# Redesigning a Helical Minibinder, One Step at a Time

## The starting design and how it sits

The target is a polymerase nucleotidyl transferase domain-containing protein from Spirochaetota. The binder is a minibinder of 89 residues. Structures and verdicts alike are computed: each statement about binding rests on a predicted judgement of the interface, not on a measurement.

Target sequence: MESANEIMNTILENKDRIKQYGVRKIGIFGSYARGEQNADSDVDLVAEFEDGAKNFDSYMELCFFLEEILHKKVDVLTPEGIDPLMKPGIEKETMYERL

Starting binder sequence: SKEDEEKIERIFEKARERVREIVEEVLKKSGGKKFSEEEKESITQMFKNAFSIFLEEVKKEIGDDEDKKEGEAKIEGLLRLAKRYLFNR

The two are predicted to dock like this:
Amino acid sequence: MESANEIMNTILENKDRIKQYGVRKIGIFGSYARGEQNADSDVDLVAEFEDGAKNFDSYMELCFFLEEILHKKVDVLTPEGIDPLMKPGIEKETMYERL
Amino acid sequence: SKEDEEKIERIFEKARERVREIVEEVLKKSGGKKFSEEEKESITQMFKNAFSIFLEEVKKEIGDDEDKKEGEAKIEGLLRLAKRYLFNR
């Protein structure tokens, strides 16, 4: 079963492609960040886009690419889309990397 | 097969364009507001109705059963991610 660190390493190995979608920072949260994942767990990610880079196309392309390289379903949030009540908890556990 | 992959890509691109149109219309009408659970169900049904056309197209044009499943999975994946794009704003 893959760890959060292994997931992030795969992401970083593909960072040039991920940057092309306009992503400048990405983080892992949820079950992977807490070490509670199982074989069927979605990968919970927070993606921070460059100003003006996020649109339907860039978001969808990012998600499809991430699922391709990780071989897992992903659930991608952006910082502005996180419920304010949940945001402090998510930010405490999120493991971020700049691209 | 290569022919099936090209057909799937064409159908997928049509579906993606239709999804873009729905997303833009819904966001325009919402004015940036979050959706109620009732609104999310209505929007989900709107996507399902639109996607049924593209799922039928895959079933008609793709002969190989494995390629057909791949095409259907791509269309269904598009629906799942479109809802996330809209509902996690």
């Amino acid at each position: 079963m893959e760890s959060a660190n292994e997931i992030m390493n795969t992401i970083l190995e593909n960072k040039d492609r991920i940057k092309q979608y306009g992503v400048r920072k990405i983080g892992i949260f949820g079950s992977y960040a807490r070490g509670e994942q199982n074989a069927d767990s979605d990968v919970d990610l927070v993606a921070e886009f460059e100003d003006g880079a996020k649109n339907f196309d860039s978001y969808m392309e990012l998600c499809f690419f991430l699922e391709e390289i990780l071989h897992k379903k992903v659930d991608v949030l952006t910082p502005e889309g996180i419920d304010p009540l949940m945001k402090p908890g998510i930010e405490k556990e999120t493991m971020y990397e700049r691209l | 097969s290569k022919e099936d992959e090209e057909k799937i890509e064409r159908i997928f691109e049509k579906a993606r364009e239709r999804v873009r149109e729905i997303v833009e219309e819904v966001l325009k009408k919402s004015g940036g507001k979050k959706f109620s659970e009732e609104e999310k169900e209505s929007i989900t049904q709107m996507f399902k109705n639109a996607f049924s056309i593209f799922l039928e197209e895959v079933k008609k044009e793709i002969g190989d059963d494995e390629d057909k499943k791949e095409g259907e999975a791509k269309i269904e994946g598009l629906l799942r991610l479109a809802k996330r794009y809209l509902f996690n704003r």

Two binder helices form the modelled interface. On helix 1, F12 rests against target F64, while V19, R20 and V23 meet target F56. R16 pairs its charge with target D57 and E61, and R20 also pairs with D57. On helix 3, L78 and L81 cover a greasy patch that includes target F64, M60 and C63, while R80 and R84 form salt bridges with target E67 and D75. Near the end of that helix, Y85 nestles among target K54, N55, F56 and Y59, and its side chain hydrogen-bonds to the backbone of F56. N88, in the loop beyond, touches target L77.

Each step below mutates the reference, meaning the best design so far. Try to guess each outcome before reading on.

## Step 1: V19I and Y85E

V19 lies mid-helix 1 against target F56. Y85 fills the pocket formed by target K54, N55, F56 and Y59. One mutation lengthens a greasy side chain; the other replaces an aromatic ring with an acid.

Relative to the reference, the pair is predicted to bind far worse, so the starting design remains the reference. I19 still meets F56, but E85 keeps only F56 and Y59. A charged chain probably suits this aromatic surroundings poorly, though the pair alone cannot assign blame.

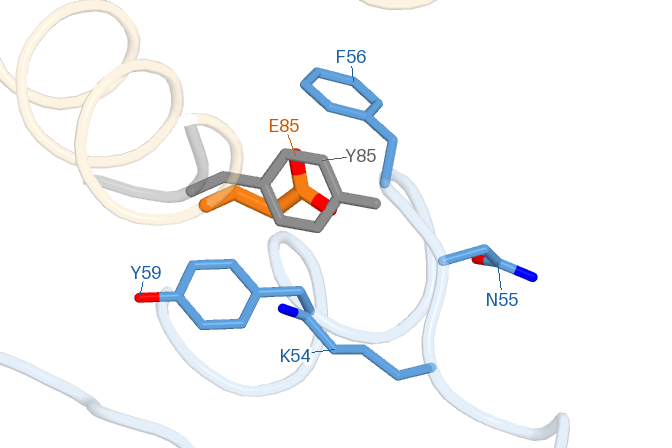
Y85E, with the old side chain in gray, the new one in orange and target residues K54, N55, F56 and Y59 in blue. Throughout, dashed lines are the polar contacts of just the one model drawn; some don't hold up in repeat predictions, and the text doesn't count them.

## Step 2: R84M

R84, on helix 3, forms a salt bridge with target D75. Methionine is also long, but has no charge.

The R84M variant shows essentially unchanged predicted binding, and the reference stays as it was. M84 lies against target Y59 and D75. Greasy contact with Y59 may make up for the lost charge pair.

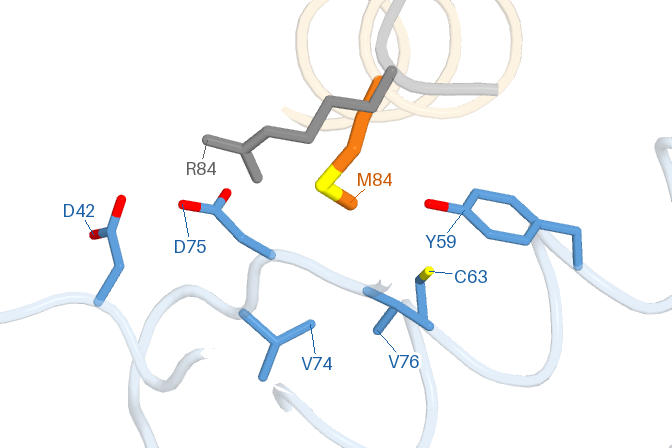
R84M beside target residues Y59, D75 and V76.

## Step 3: L78D and A82V

L78 touches target F64, and A82, one helical turn later, only grazes F56 and M60. Here the first becomes an acid and the second gains bulk.

As a result of the two mutations, predicted affinity decreases, and the reference is kept. V82 does make fuller contact with F56 and M60, but D78 now sets a charge against F64, and F12 loses its own contact with F64. The acid is a plausible culprit, although the mutations are not tested apart.

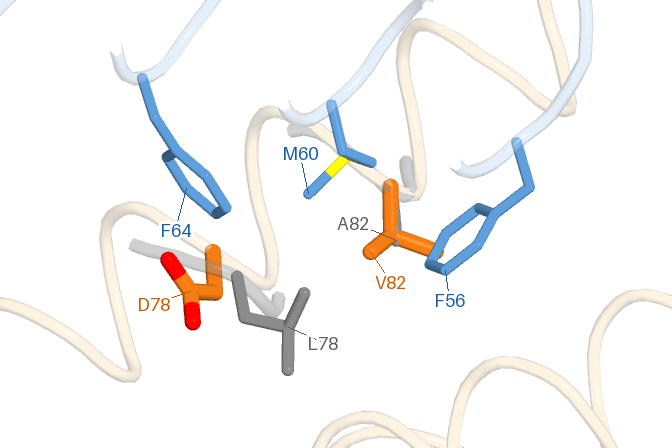
L78D and A82V near target residues F56, M60 and F64.

## Step 4: Y85S

Y85 again, with the same four target neighbors and the hydrogen bond to the backbone of F56. Serine keeps a hydroxyl but discards the ring.

The predicted status of Y85S is affinity greatly diminished against the reference, which stands. The model no longer places S85 reliably, so its contacts cannot be read. The likely reason is the loss of a large aromatic surface that a small polar residue cannot replace.

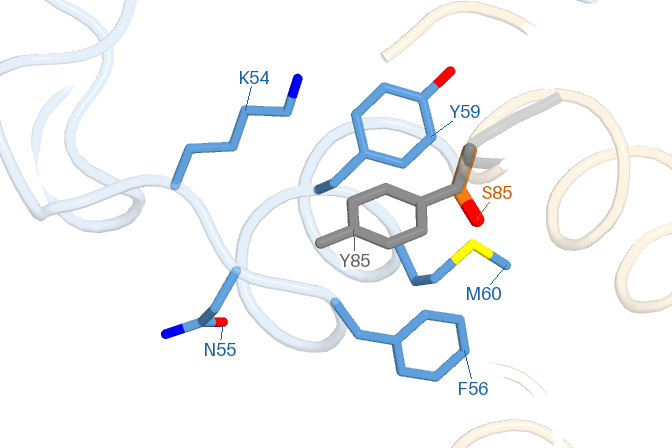
Y85S near target residues K54, N55, F56 and Y59.

## Step 5: Y85N

Asparagine now replaces the same tyrosine, giving up its ring contacts with K54, N55, F56 and Y59 for a compact amide.

In a word, the predicted result is worse, and by a large margin; the reference does not change. N85 has no dependable modelled position either. As with serine, a small polar group probably offers too little greasy surface.

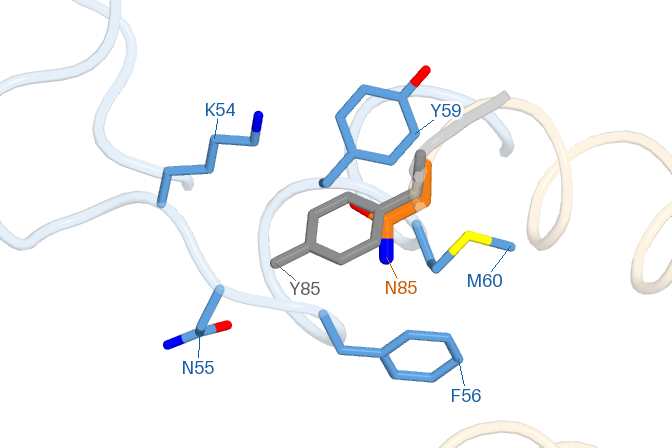
Y85N near target residues K54, N55, F56 and Y59.

## Step 6: V19L

V19 rests on target F56. Leucine is greasy too, and one carbon larger.

The model's output for V19L is roughly unaltered binding, so the mutation is not carried forward. L19 only grazes F56, which suggests that close contact from this position matters little to the prediction.

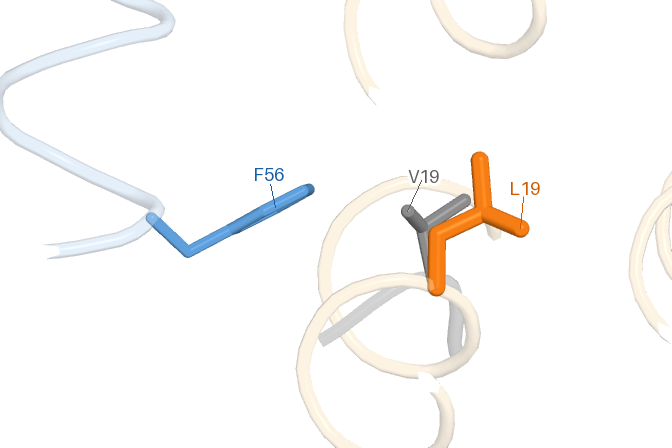
V19L beside target residue F56.

## Step 7: Y85E

This is the acid from step 1 on its own, with V19 left in place. Y85 starts from its usual contacts with K54, N55, F56 and Y59.

Relative to the reference, Y85E alone is predicted to bind far worse, and it is dropped. E85 again keeps F56 and Y59 but loses K54 and N55, while binder R16 picks up contact with F56. The acid is therefore enough by itself to cause a large predicted loss, probably because its charge is a poor substitute for an aromatic ring.

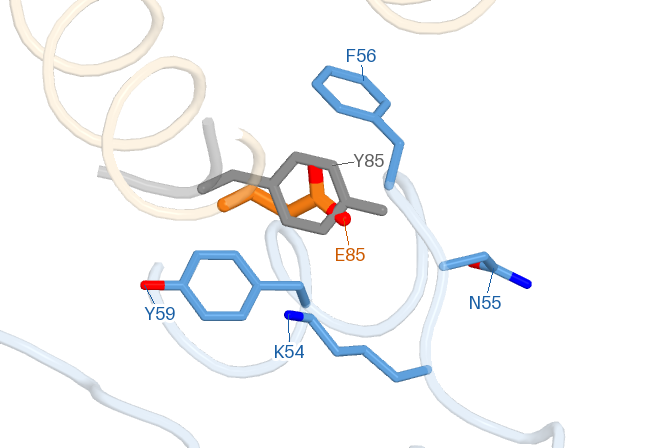
Y85E as a single mutation, with target residues K54, N55, F56 and Y59.

## Step 8: Y85M

Methionine is greasy and flexible, but not aromatic. It replaces the tyrosine that touches K54, N55, F56 and Y59.

The Y85M variant shows poorer predicted binding, and the reference holds. M85 stays on F56 and Y59 but leaves K54 and N55; R16 again gains F56. Greasiness without a flat ring seems not to be enough here.

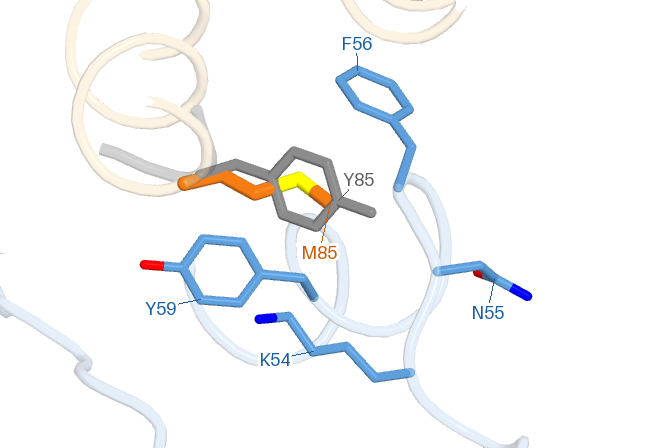
Y85M near target residues K54, N55, F56 and Y59.

## Step 9: R16V

R16, on helix 1, forms salt bridges with target D57 and E61. Valine is short and uncharged, and gives both up.

As a result of R16V, predicted affinity increases, and V16 is carried forward in a new reference. Yet V16 only skims F56, so the contacts do not explain the gain. They show only that the two salt bridges are dispensable in the model.

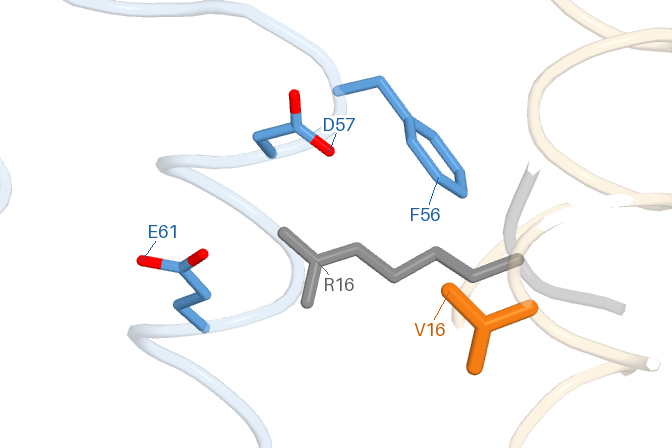
R16V near target residues F56, D57 and E61.

## Step 10: V19M and R20Y

V19 meets target F56; its neighbor R20 touches F56 and forms a salt bridge with D57. Both residues become larger or more greasy, and the positive charge disappears.

The predicted status of this pair is affinity far below the reference, which is retained. M19 reaches F56 and M60, and Y20 touches F56 and D57, with a hydrogen bond to D57. Binder R80 loses contact with target K73. Losing R20's positive charge beside an acid may contribute, but the two mutations are not separated.

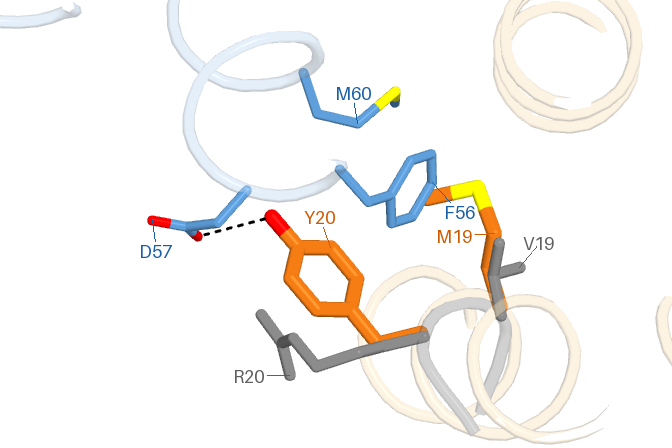
V19M and R20Y near target residues F56, D57 and M60.

## Step 11: R84Y and Y85D

R84 touches and pairs with target D75, while Y85 holds its place among K54, N55, F56 and Y59. The first becomes aromatic; the second becomes a short acid.

In a word, the prediction is much worse, and the reference stays. Neither new residue is placed with confidence. Y85D probably hurts as the other polar replacements did, but the share due to R84Y is unknown.

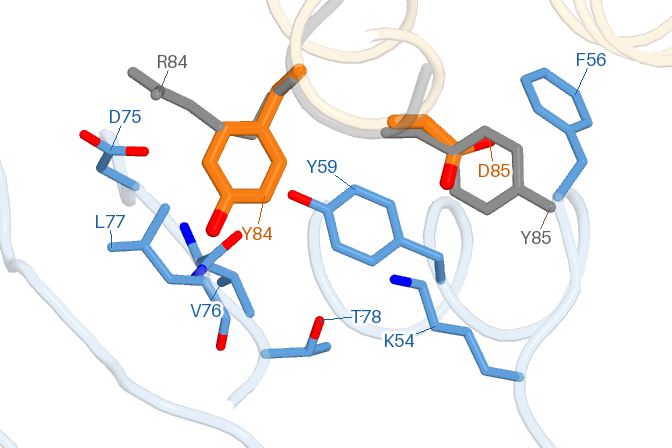
R84Y and Y85D laid onto the earlier design's pose, with target residues F56, Y59 and D75.

## Step 12: V23Y and R84M

V23 sits near the end of helix 1 against target F56, and R84 pairs with D75. Tyrosine brings much more bulk to the first position; the second mutation repeats step 2.

The model's output for the pair is severely impaired binding, so neither is kept. Y23 still touches F56, M84 meets Y59 and D75, and R80 gains a salt bridge with D75. Since R84M alone was nearly neutral on the starting design, suspicion falls on V23Y, perhaps because of its size.

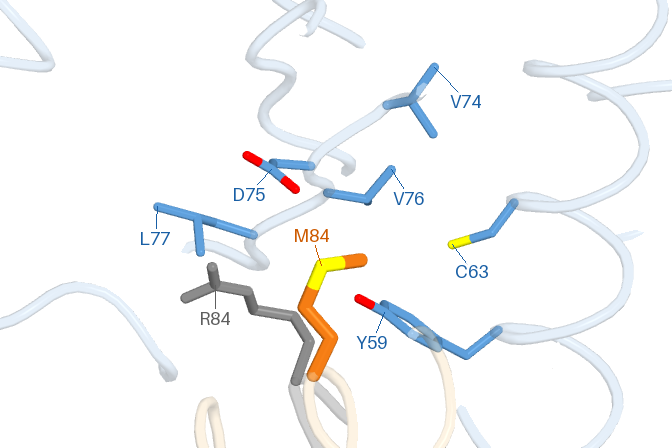
R84M, one of this step's two mutations, near target residues Y59, D75 and L77.

## Step 13: E21A and L81F

E21, on helix 1, has no steady target contact. L81, on helix 3, touches target M60, C63 and F64. The first mutation removes a charge; the second swaps a greasy chain for a ring.

Relative to the reference, this pair is predicted to bind better, and both A21 and F81 are carried forward. F81 keeps C63 and F64, gives up M60 and adds E67. An aromatic ring plausibly suits the greasy surface near F64, but the gain belongs to the pair, since neither mutation is tested alone.

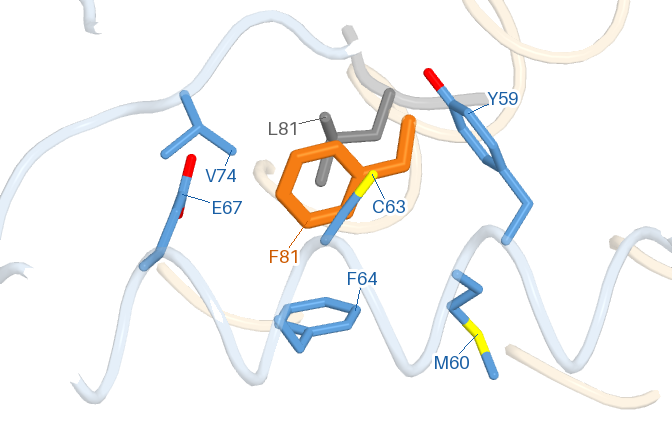
L81F near target residues M60, C63, F64 and E67.

## Step 14: Y85F

Phenylalanine keeps tyrosine's ring but lacks the hydroxyl, and so the side-chain hydrogen bond to the backbone of F56.

The Y85F variant shows about the same predicted binding, and the reference keeps its tyrosine. F85 still touches K54, N55, F56 and Y59. The ring therefore appears to matter more than the hydrogen bond.

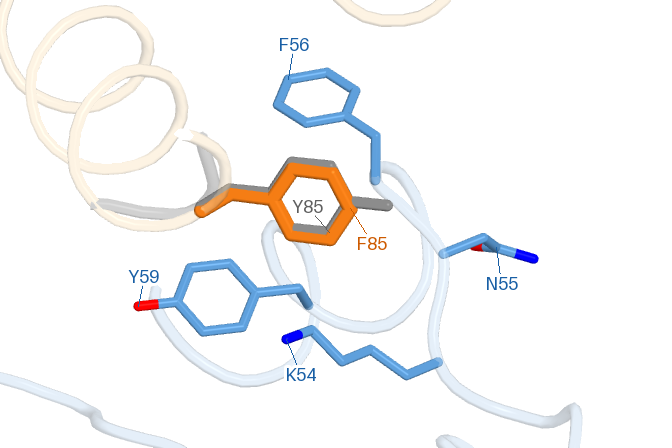
Y85F near target residues K54, N55, F56 and Y59.

## Step 15: L78I

In the current reference, L78 touches target M60 and F64. Isoleucine has the same number of carbons, but branches closer to the backbone.

As a result of L78I, predicted affinity more or less holds, and the reference is unchanged. I78 keeps F64 but not M60. Similar size and greasiness probably account for the tolerance.

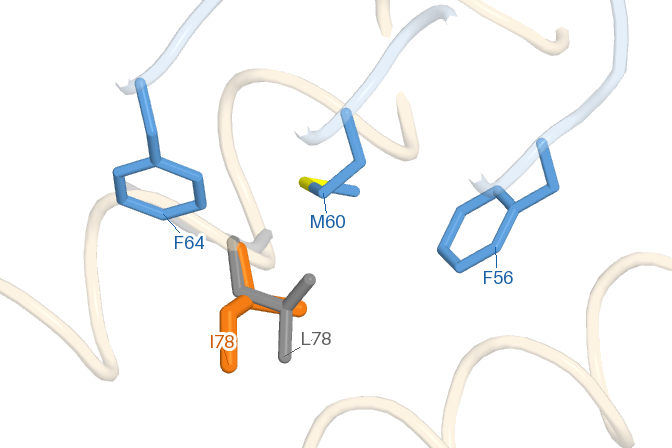
L78I near target residues F56, M60 and F64.

## Step 16: K74V and Y85W

K74, early in helix 3, grazes target F64. Y85 has its usual four neighbors and hydrogen bond. Valine removes a charge, while tryptophan enlarges the ring.

The predicted status of the pair is affinity far below the reference, which remains. Neither new side chain is placed confidently, so the contacts give no explanation, and the pair leaves the blame undivided.

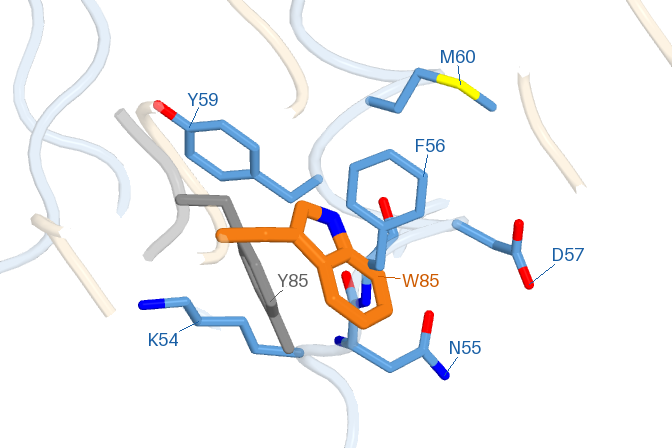
Y85W laid onto the earlier design's pose, with target residues K54, N55, F56 and Y59.

## Step 17: L78F

The leucine that touches M60 and F64 now becomes a bulkier aromatic residue.

In a word, the prediction is worse, and strongly so; L78 stays. F78 touches F56 as well as M60 and F64, so contact alone does not explain the loss. Excess size is a possible reason, given that isoleucine was tolerated.

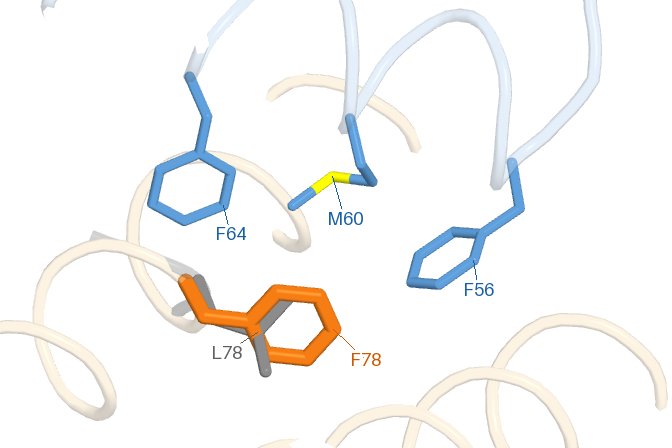
L78F near target residues F56, M60 and F64.

## Step 18: Y85W

Tryptophan returns at position 85, this time with K74 intact.

The model's output for Y85W is impaired binding, and the reference stands. W85 retains all four neighbors and adds M60, while binder R89 is no longer close to the like-charged K54. The larger ring may simply be too big. The loss is smaller than in step 16, so K74V may have added to the harm there.

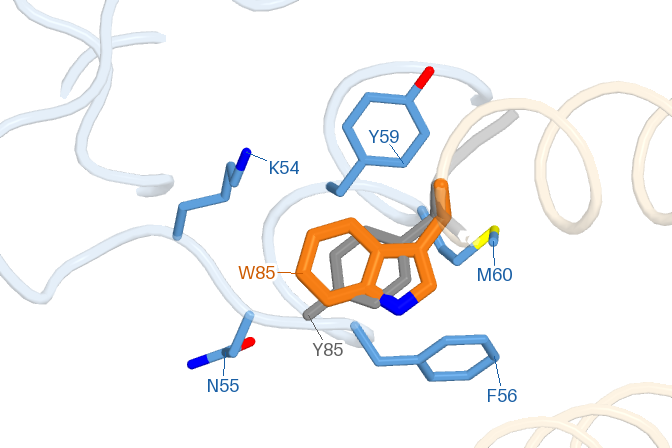
Y85W near target residues K54, N55, F56, Y59 and M60.

## Step 19: G77A

G77, on helix 3, hardly meets target F64. Alanine adds a single methyl group.

Relative to the reference, G77A is predicted to bind better, and A77 is carried forward. It now makes proper contact with F64, and that small greasy addition is the likely reason.

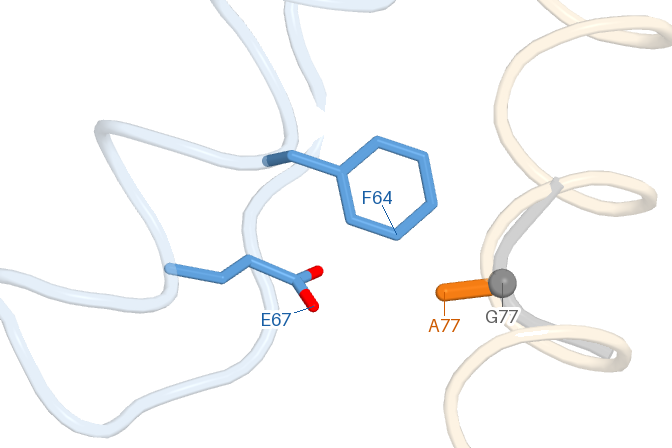
G77A near target residues F64 and E67.

## The final design

The overall best is the design from step 19, which carries R16V, E21A, L81F and G77A. It is predicted to bind far better than the starting design.

Final binder sequence: SKEDEEKIERIFEKAVERVRAIVEEVLKKSGGKKFSEEEKESITQMFKNAFSIFLEEVKKEIGDDEDKKEGEAKIEALLRFAKRYLFNR

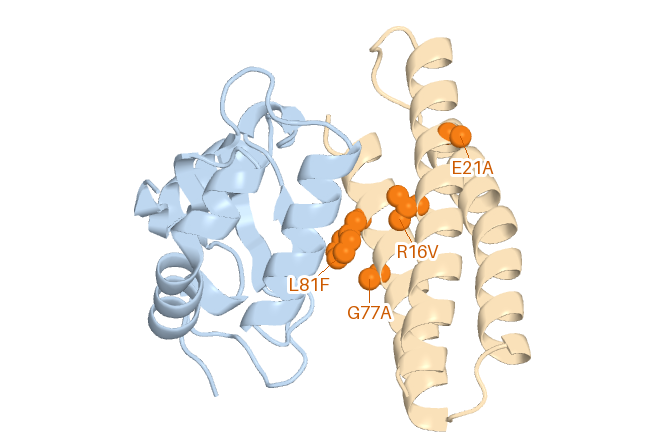
The whole final complex, with the target in pale blue, the binder in pale orange and the side chains that differ from the start as orange spheres.

## What this target wants from a binder

The predictions favor a greasy, well-fitted core with charges at its edge. Position 85 is the clearest case: it wants a ring the size of tyrosine's or phenylalanine's among target K54, N55, F56 and Y59. Acids, small polar residues, methionine and tryptophan all fare worse there.

Near target F64 and M60, position 78 accepts leucine or isoleucine but not phenylalanine, and an acid there is suspect. Alanine is favored at 77, and phenylalanine at 81 is promising, though it was tested only alongside E21A. Against target F56, position 19 tolerates valine or leucine, and V23 is probably best left small.

For charge, arginines at 20, 80 and 84 face target D57, E67 and D75. Not every such pair is needed: R84M is nearly neutral, and R16V is an improvement. The predictions thus favor fitting the greasy surface first, and testing each salt bridge rather than assuming its value.